# A Nanobody Against a Leptospira MORN Repeat Protein: A Case Study in Interface Design

The target is a MORN repeat protein from Leptospira, possibly shown here as a single domain; the binder is a nanobody, and each chain is numbered sequentially from its first residue.

Target sequence: MAYENGDRFDGEFFEDIKHGSGIYHYSNGDVFEGEYQFGYKEGPGVYRYANGDQYIGSYSKGKRQGLGKYIYFDGLILDGYWENNHLQGNAKIVNAKGSLVLEGTWKDSRWIGIAPTSSSTNTVEIPNP

Starting nanobody: QVQLQESGGGLVQAGGSLRLSCAASGSTSSIRSMGWYRQAPGKEREFVAGIFPPGIAIYADSVKGRFTISRDNDTVYLQMNSLKPEDTAVYYCAASLRSLILSVSAVDYWGQGTQVTVSS

Both the complexes and the verdicts on binding described here were computed, not measured.

## 1. S105I, in CDR3

The first variant replaced the binder's S105 with isoleucine, and it was a poorer predicted binder than the starting design. Neither side chain had a steady contact with the target, so the contacts do not explain the result. One possible reason is that I105 added greasy surface without gaining a partner to bury it. S105 was kept.

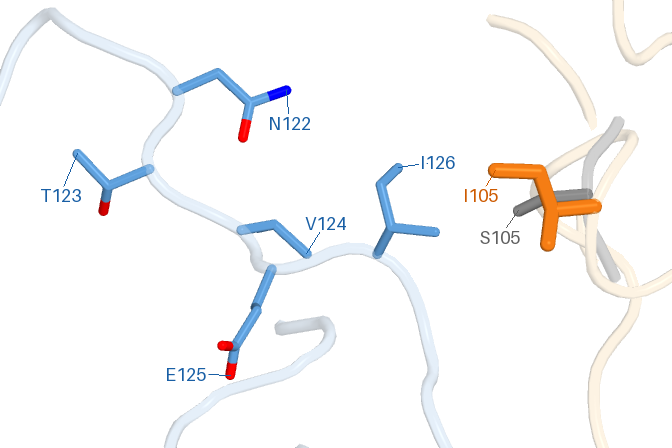
The S105I replacement, with the old side chain in gray, the new one in orange and target residues N122, T123, V124, E125 and I126 in blue. Throughout, dashed lines are the polar contacts of just the one model drawn; the description keeps to bonds found in a majority of the models.

## 2. V104Q, in CDR3

This variant exchanged V104 of the binder for glutamine. Its predicted binding was about the same as that of the running best, which stayed unchanged. Position 104 had no steady target contact before or after. The one difference lay in the framework, where the binder's K64 now packed against the target's I112. A side chain that makes no contact can plausibly change from greasy to polar at little cost.

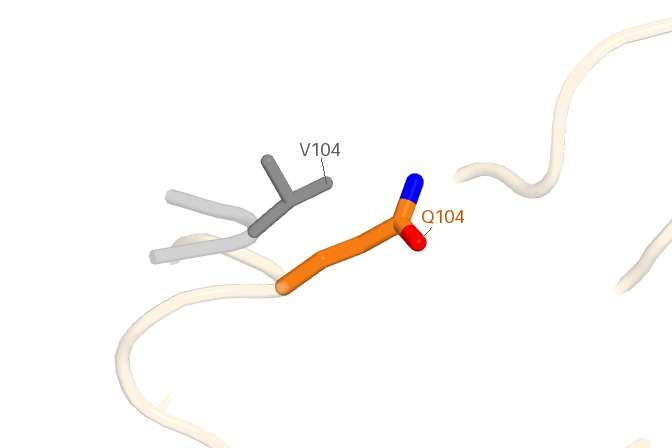
The V104Q replacement, with no target residue close enough to be drawn.

## 3. S103P, in CDR3

Here proline took the place of the binder's S103. The replacement was predicted to strengthen binding, and S103P was carried forward into the running best. P103 itself had no steady contact with the target, just like the serine before it. The gain appeared in CDR2, where the binder's F52 now packed on the target's Y72 and I93. Proline stiffens a backbone, so it may have favored a loop shape that suits this arrangement, though the contacts do not prove the link.

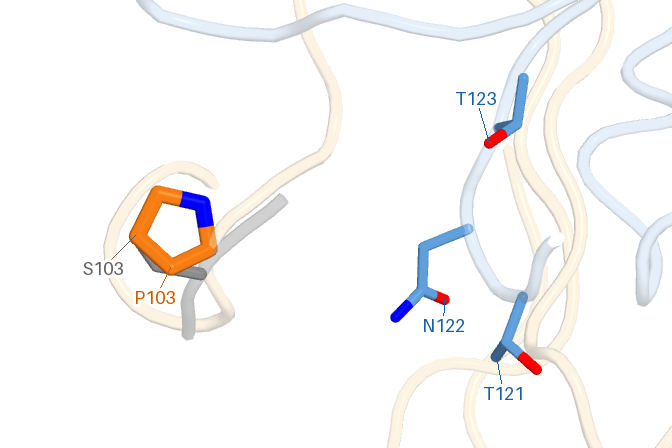
The S103P replacement, near target residues T121, N122 and T123.

## 4. I56V, in CDR2

The next variant shortened the binder's I56 to valine, and predicted binding was weaker. Both side chains packed on the target's L87 and W106, so the list of contacts did not change. Valine is smaller by one carbon, however, and probably filled the space between these greasy residues less completely. I56 was retained.

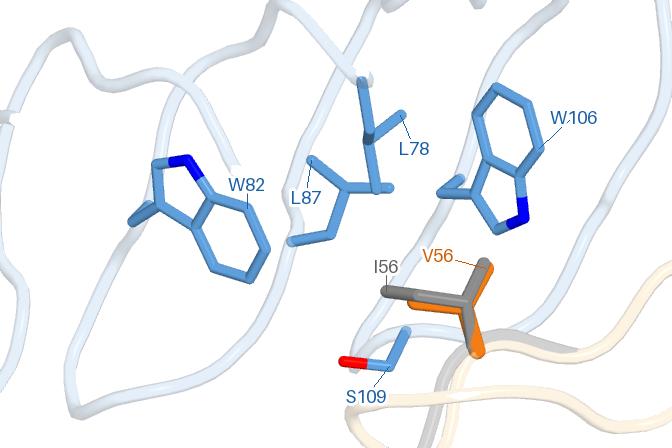
The I56V replacement, among target residues L78, W82, L87, W106 and S109.

## 5. R32F, in CDR1

Phenylalanine replaced the binder's R32 in this variant, which was a far poorer predicted binder. R32 had formed a salt bridge with the target's D53, bonded through its side chain to the backbone of N51, and packed on N51 and F73. The variant's complex could not be modelled with confidence, so F32 has no dependable contacts to compare. It cannot form the salt bridge, but its rigid bulk may matter as much as the lost charge. R32 stayed.

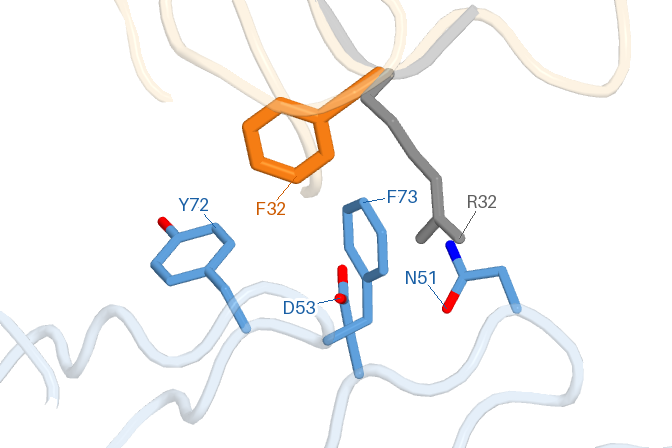
The R32F replacement, with the variant laid onto the earlier design's pose near target residues N51, D53, Y72 and F73.

## 6. Y59T, in CDR2

This variant replaced the binder's Y59 with threonine. It was a better predicted binder, and Y59T joined S103P in the running best. The tyrosine's hydrogen bond to the target's R110 was lost, and T59 made only slight contact with W111. Meanwhile, the binder's I56 gained packing on the target's W82. The smaller side chain may have allowed CDR2 to settle more favorably, which would outweigh one lost polar contact.

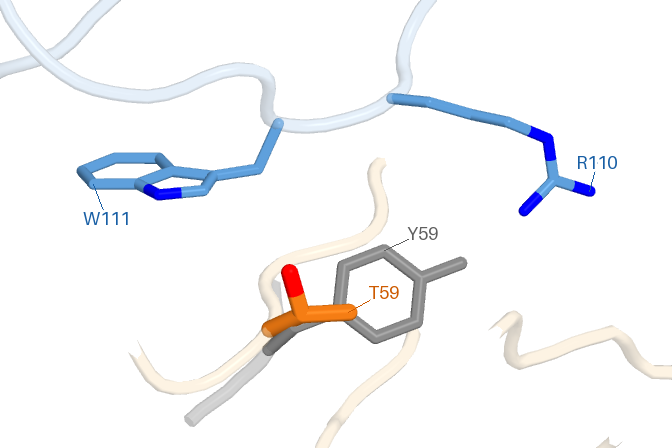
The Y59T replacement, beside target residues R110 and W111.

## 7. G55N/T59R/L100W, in CDR2 and CDR3

Three replacements were made together: G55N and T59R in CDR2, and L100W in CDR3. Predicted binding was far weaker, and none of them was kept. In the running best, L100 packed on the target's L76, while G55 and T59 only grazed S109 and W111. No reliable arrangement emerged for the variant. All three new side chains are larger than the old ones, so crowding is a reasonable suspicion, but the result cannot be assigned to any one of them.

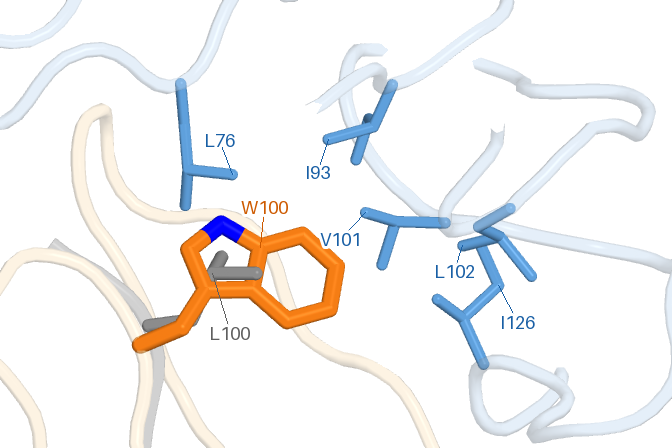
The L100W replacement from this variant, with target residues L76, I93, V101, L102 and I126.

## 8. S99K, in CDR3

Lysine replaced the binder's S99, and the change was predicted to weaken binding. S99 had packed on the target's Y72 and bonded to D74 through both its backbone and its side chain. K99 held no steady target contact. The binder's L100 gained packing on Y72, but P53 lost its own there, and R32 lost its bond and packing at N51. A long, flexible lysine probably could not replace the compact serine, even with an acidic residue nearby. S99 remained.

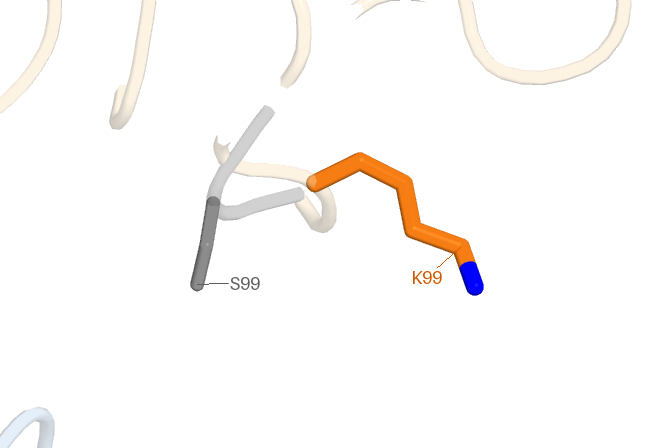
The S99K replacement, with the old binder laid onto the new pose and no target residue close enough to be drawn.

## 9. I56F, in CDR2

This variant enlarged the binder's I56 to phenylalanine, and the replacement was predicted to be strongly deleterious. F56 still packed on the target's L78, L87, W106 and S109, but not on W82. Elsewhere, F52 gained packing on W106, while R32 lost its contacts with N51 and P53 lost Y70. The larger ring probably fitted only by shifting its neighbors. Isoleucine was kept.

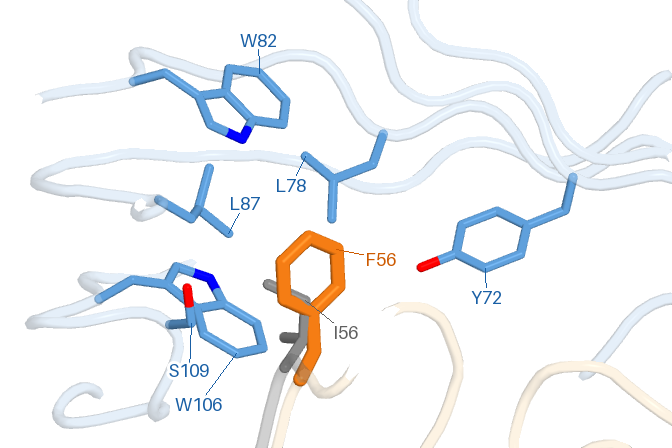
The I56F replacement, among target residues Y72, L78, W82, L87, W106 and S109.

## 10. L102H, in CDR3

Histidine took the place of the binder's L102, with a predicted effect close to neutral. L102 had packed on the target's I126, whereas H102 only brushed against it. The binder's I56 also lost its packing on W82 and S109. Since predicted binding hardly moved, the greasy contact with I126 probably contributed little. The running best kept L102.

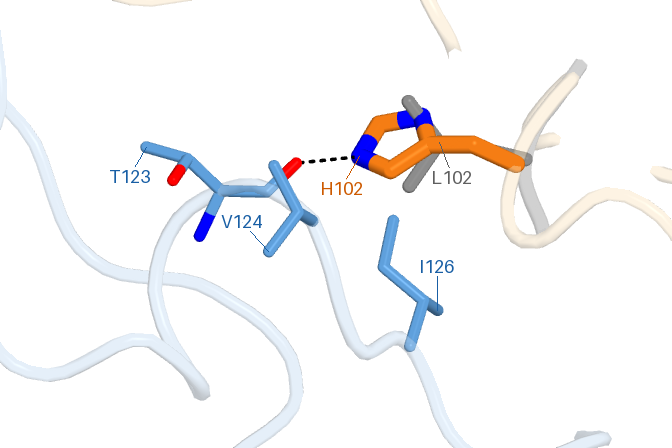
The L102H replacement, near target residues T123, V124 and I126.

## 11. F52E, in CDR2

Glutamate replaced the binder's F52 in this variant, a far poorer predicted binder. F52 had packed on the target's Y72 and I93; E52 made no steady contact with either. The binder's P54 also lost its packing on R64. A charged side chain is a poor substitute for an aromatic ring beside greasy partners, which probably explains much of the loss. F52 was retained.

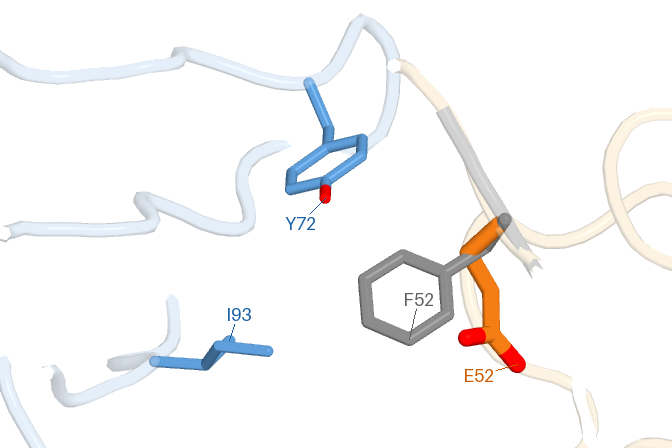
The F52E replacement, beside target residues Y72 and I93.

## 12. G55D/L97T/L102T, in CDR2 and CDR3

This variant combined G55D in CDR2 with L97T and L102T in CDR3. It was a better predicted binder, and all three replacements were carried forward. D55 and T97 made the same slight contacts as their predecessors, with the target's S109 and F73. T102 gave up the packing on I126. T59 gained a backbone hydrogen bond to W111, but I56 lost packing on L78, W82 and S109. The contacts therefore give no clear explanation. Replacing two leucines with more polar threonines may have helped, but the three effects cannot be separated.

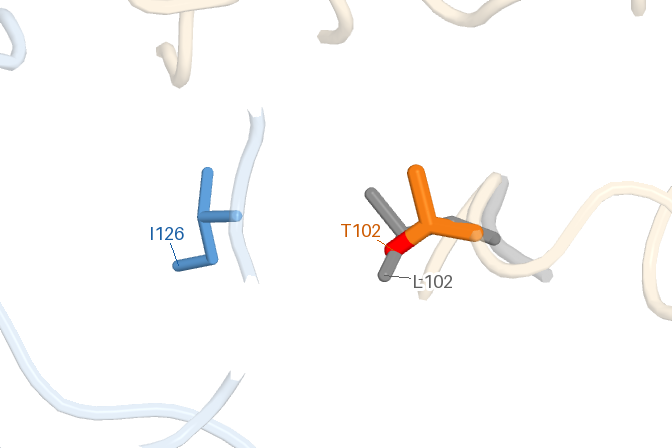
The L102T replacement from this variant, near target residue I126.

## 13. I58L, in CDR2

The binder's I58 was changed to leucine, and predicted binding stayed about the same. I58 had packed on the target's L102, W106 and W111; L58 kept L102 and W111 but lost W106. The two side chains are equally greasy and have the same number of atoms, which probably explains why the exchange was tolerated. I58 stayed in the running best.

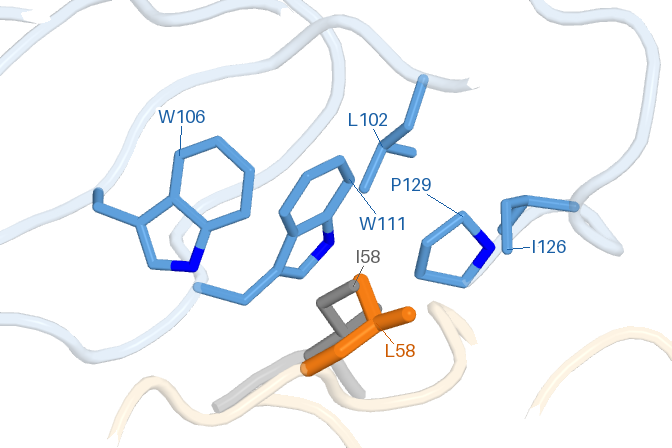
The I58L replacement, with target residues L102, W106, W111, I126 and P129.

## 14. R32M/P54F/T59D, in CDR1 and CDR2

R32M, P54F and T59D were introduced together, and predicted binding was far weaker. The running best had R32 at the target's N51, D53 and F73, P54 packed on R64, Y70 and W82, and T59 bonded through its backbone to W111. No trustworthy pose was found with the new side chains. Methionine cannot form R32's salt bridge, but the combination does not show how much that, or either other replacement, contributed. All three were dropped.

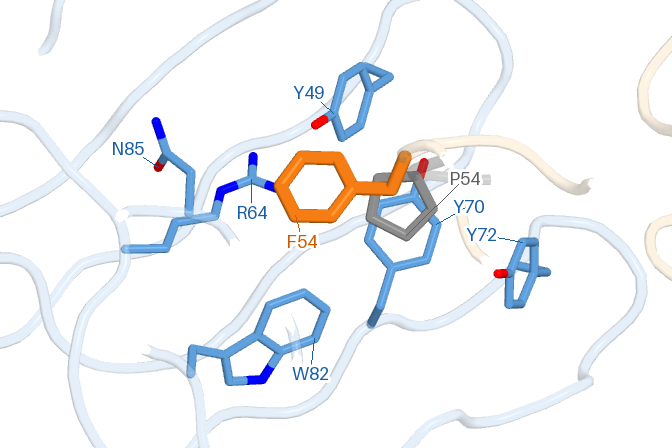
The P54F replacement from this variant, among target residues Y49, R64, Y70, Y72, W82 and N85.

## 15. P54L, in CDR2

Leucine replaced the binder's P54 on its own, and the variant was a far poorer predicted binder. L54 packed on the same target residues as the proline: R64, Y70 and W82. The losses were nearby, where R32 no longer held N51 and P53 no longer packed on Y70. Leucine is greasy but lacks proline's rigid backbone, so the loop's shape may matter more here than the contacts of the side chain. P54 was kept.

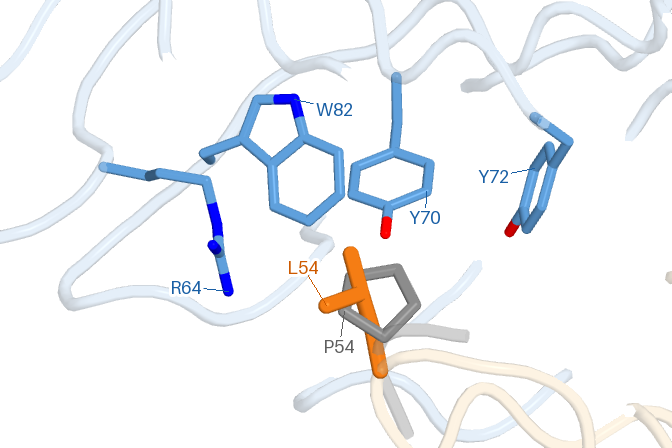
The P54L replacement, beside target residues R64, Y70, Y72 and W82.

## 16. R32V, in CDR1

Valine took the place of the binder's R32, and the replacement was predicted to be roughly neutral. V32 kept the packing on the target's F73 but lost the salt bridge with D53 and both contacts with N51. Valine's compact, greasy side chain may suit F73 well enough to offset those losses. With no predicted gain, R32 stayed in place.

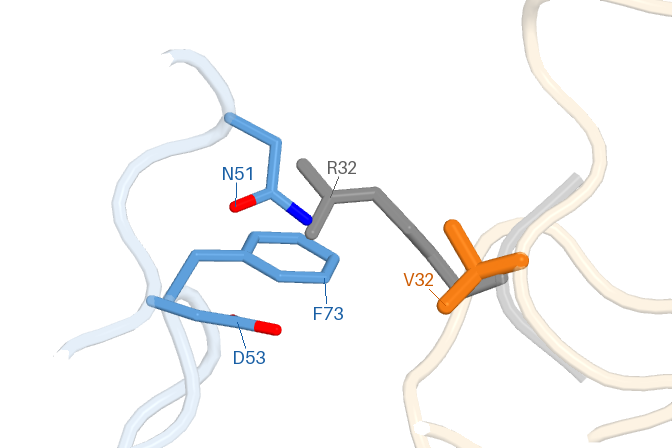
The R32V replacement, with target residues N51, D53 and F73.

## 17. P54S, in CDR2

Here serine replaced the binder's P54, and predicted binding was far weaker. The proline's packing on the target's R64, Y70 and W82 has no dependable counterpart, because the variant yielded no convincing pose. Serine is smaller, more polar and less rigid than proline, and any of these differences could contribute. P54 was retained.

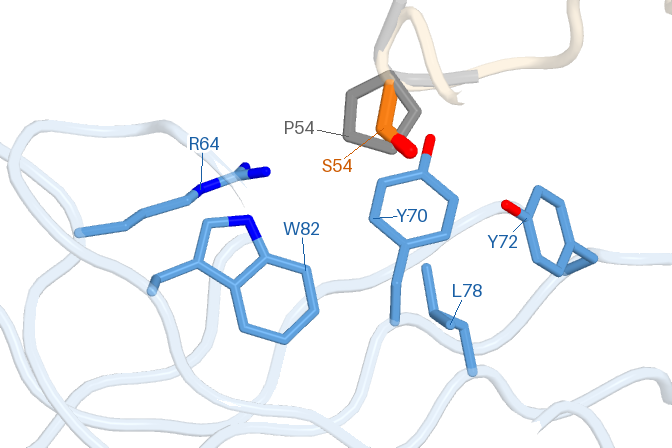
The P54S replacement, among target residues R64, Y70, Y72, L78 and W82.

## The best design

The overall best is the variant from the twelfth trial, which carries S103P, Y59T, G55D, L97T and L102T. It is a far better predicted binder than the starting nanobody, and its modelled interface is confident.

Best nanobody: QVQLQESGGGLVQAGGSLRLSCAASGSTSSIRSMGWYRQAPGKEREFVAGIFPPDIAITADSVKGRFTISRDNDTVYLQMNSLKPEDTAVYYCAASTRSLITPVSAVDYWGQGTQVTVSS

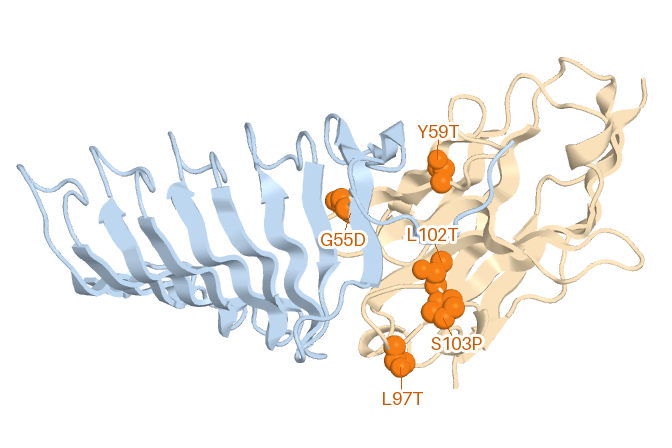
The whole complex, with the target in pale blue, the binder in pale orange and the side chains that differ from the start shown as orange spheres.

## What this target wants from a binder

The predictions favor a CDR2 that presents compact, greasy side chains to the target's aromatic and aliphatic residues. Position 56 favors isoleucine: valine was worse and phenylalanine much worse. Position 58 accepts isoleucine or leucine. Position 52 favors phenylalanine against Y72 and I93, and glutamate should be avoided. Proline is strongly favored at 54, since leucine and serine each failed badly alone. P53 and A57 also contribute, partly through backbone hydrogen bonds, but were never varied.

At position 59, threonine is favored over tyrosine; arginine and aspartate appeared only in failed combinations, so their own effects remain unknown. In CDR1, R32 reaches D53 and N51, yet valine was tolerated. Phenylalanine, tried in an earlier background, is best avoided.

In CDR3, the predictions favor a small serine at 99, beside Y72 and D74, over lysine. L100 packs on L76 and I93, though its only replacement, tryptophan, was never tested alone. Proline at 103 helps without touching the target, while isoleucine at 105 is disfavored. Position 102 need not be greasy. The benefit of D55, T97 and T102 is established only for the three together.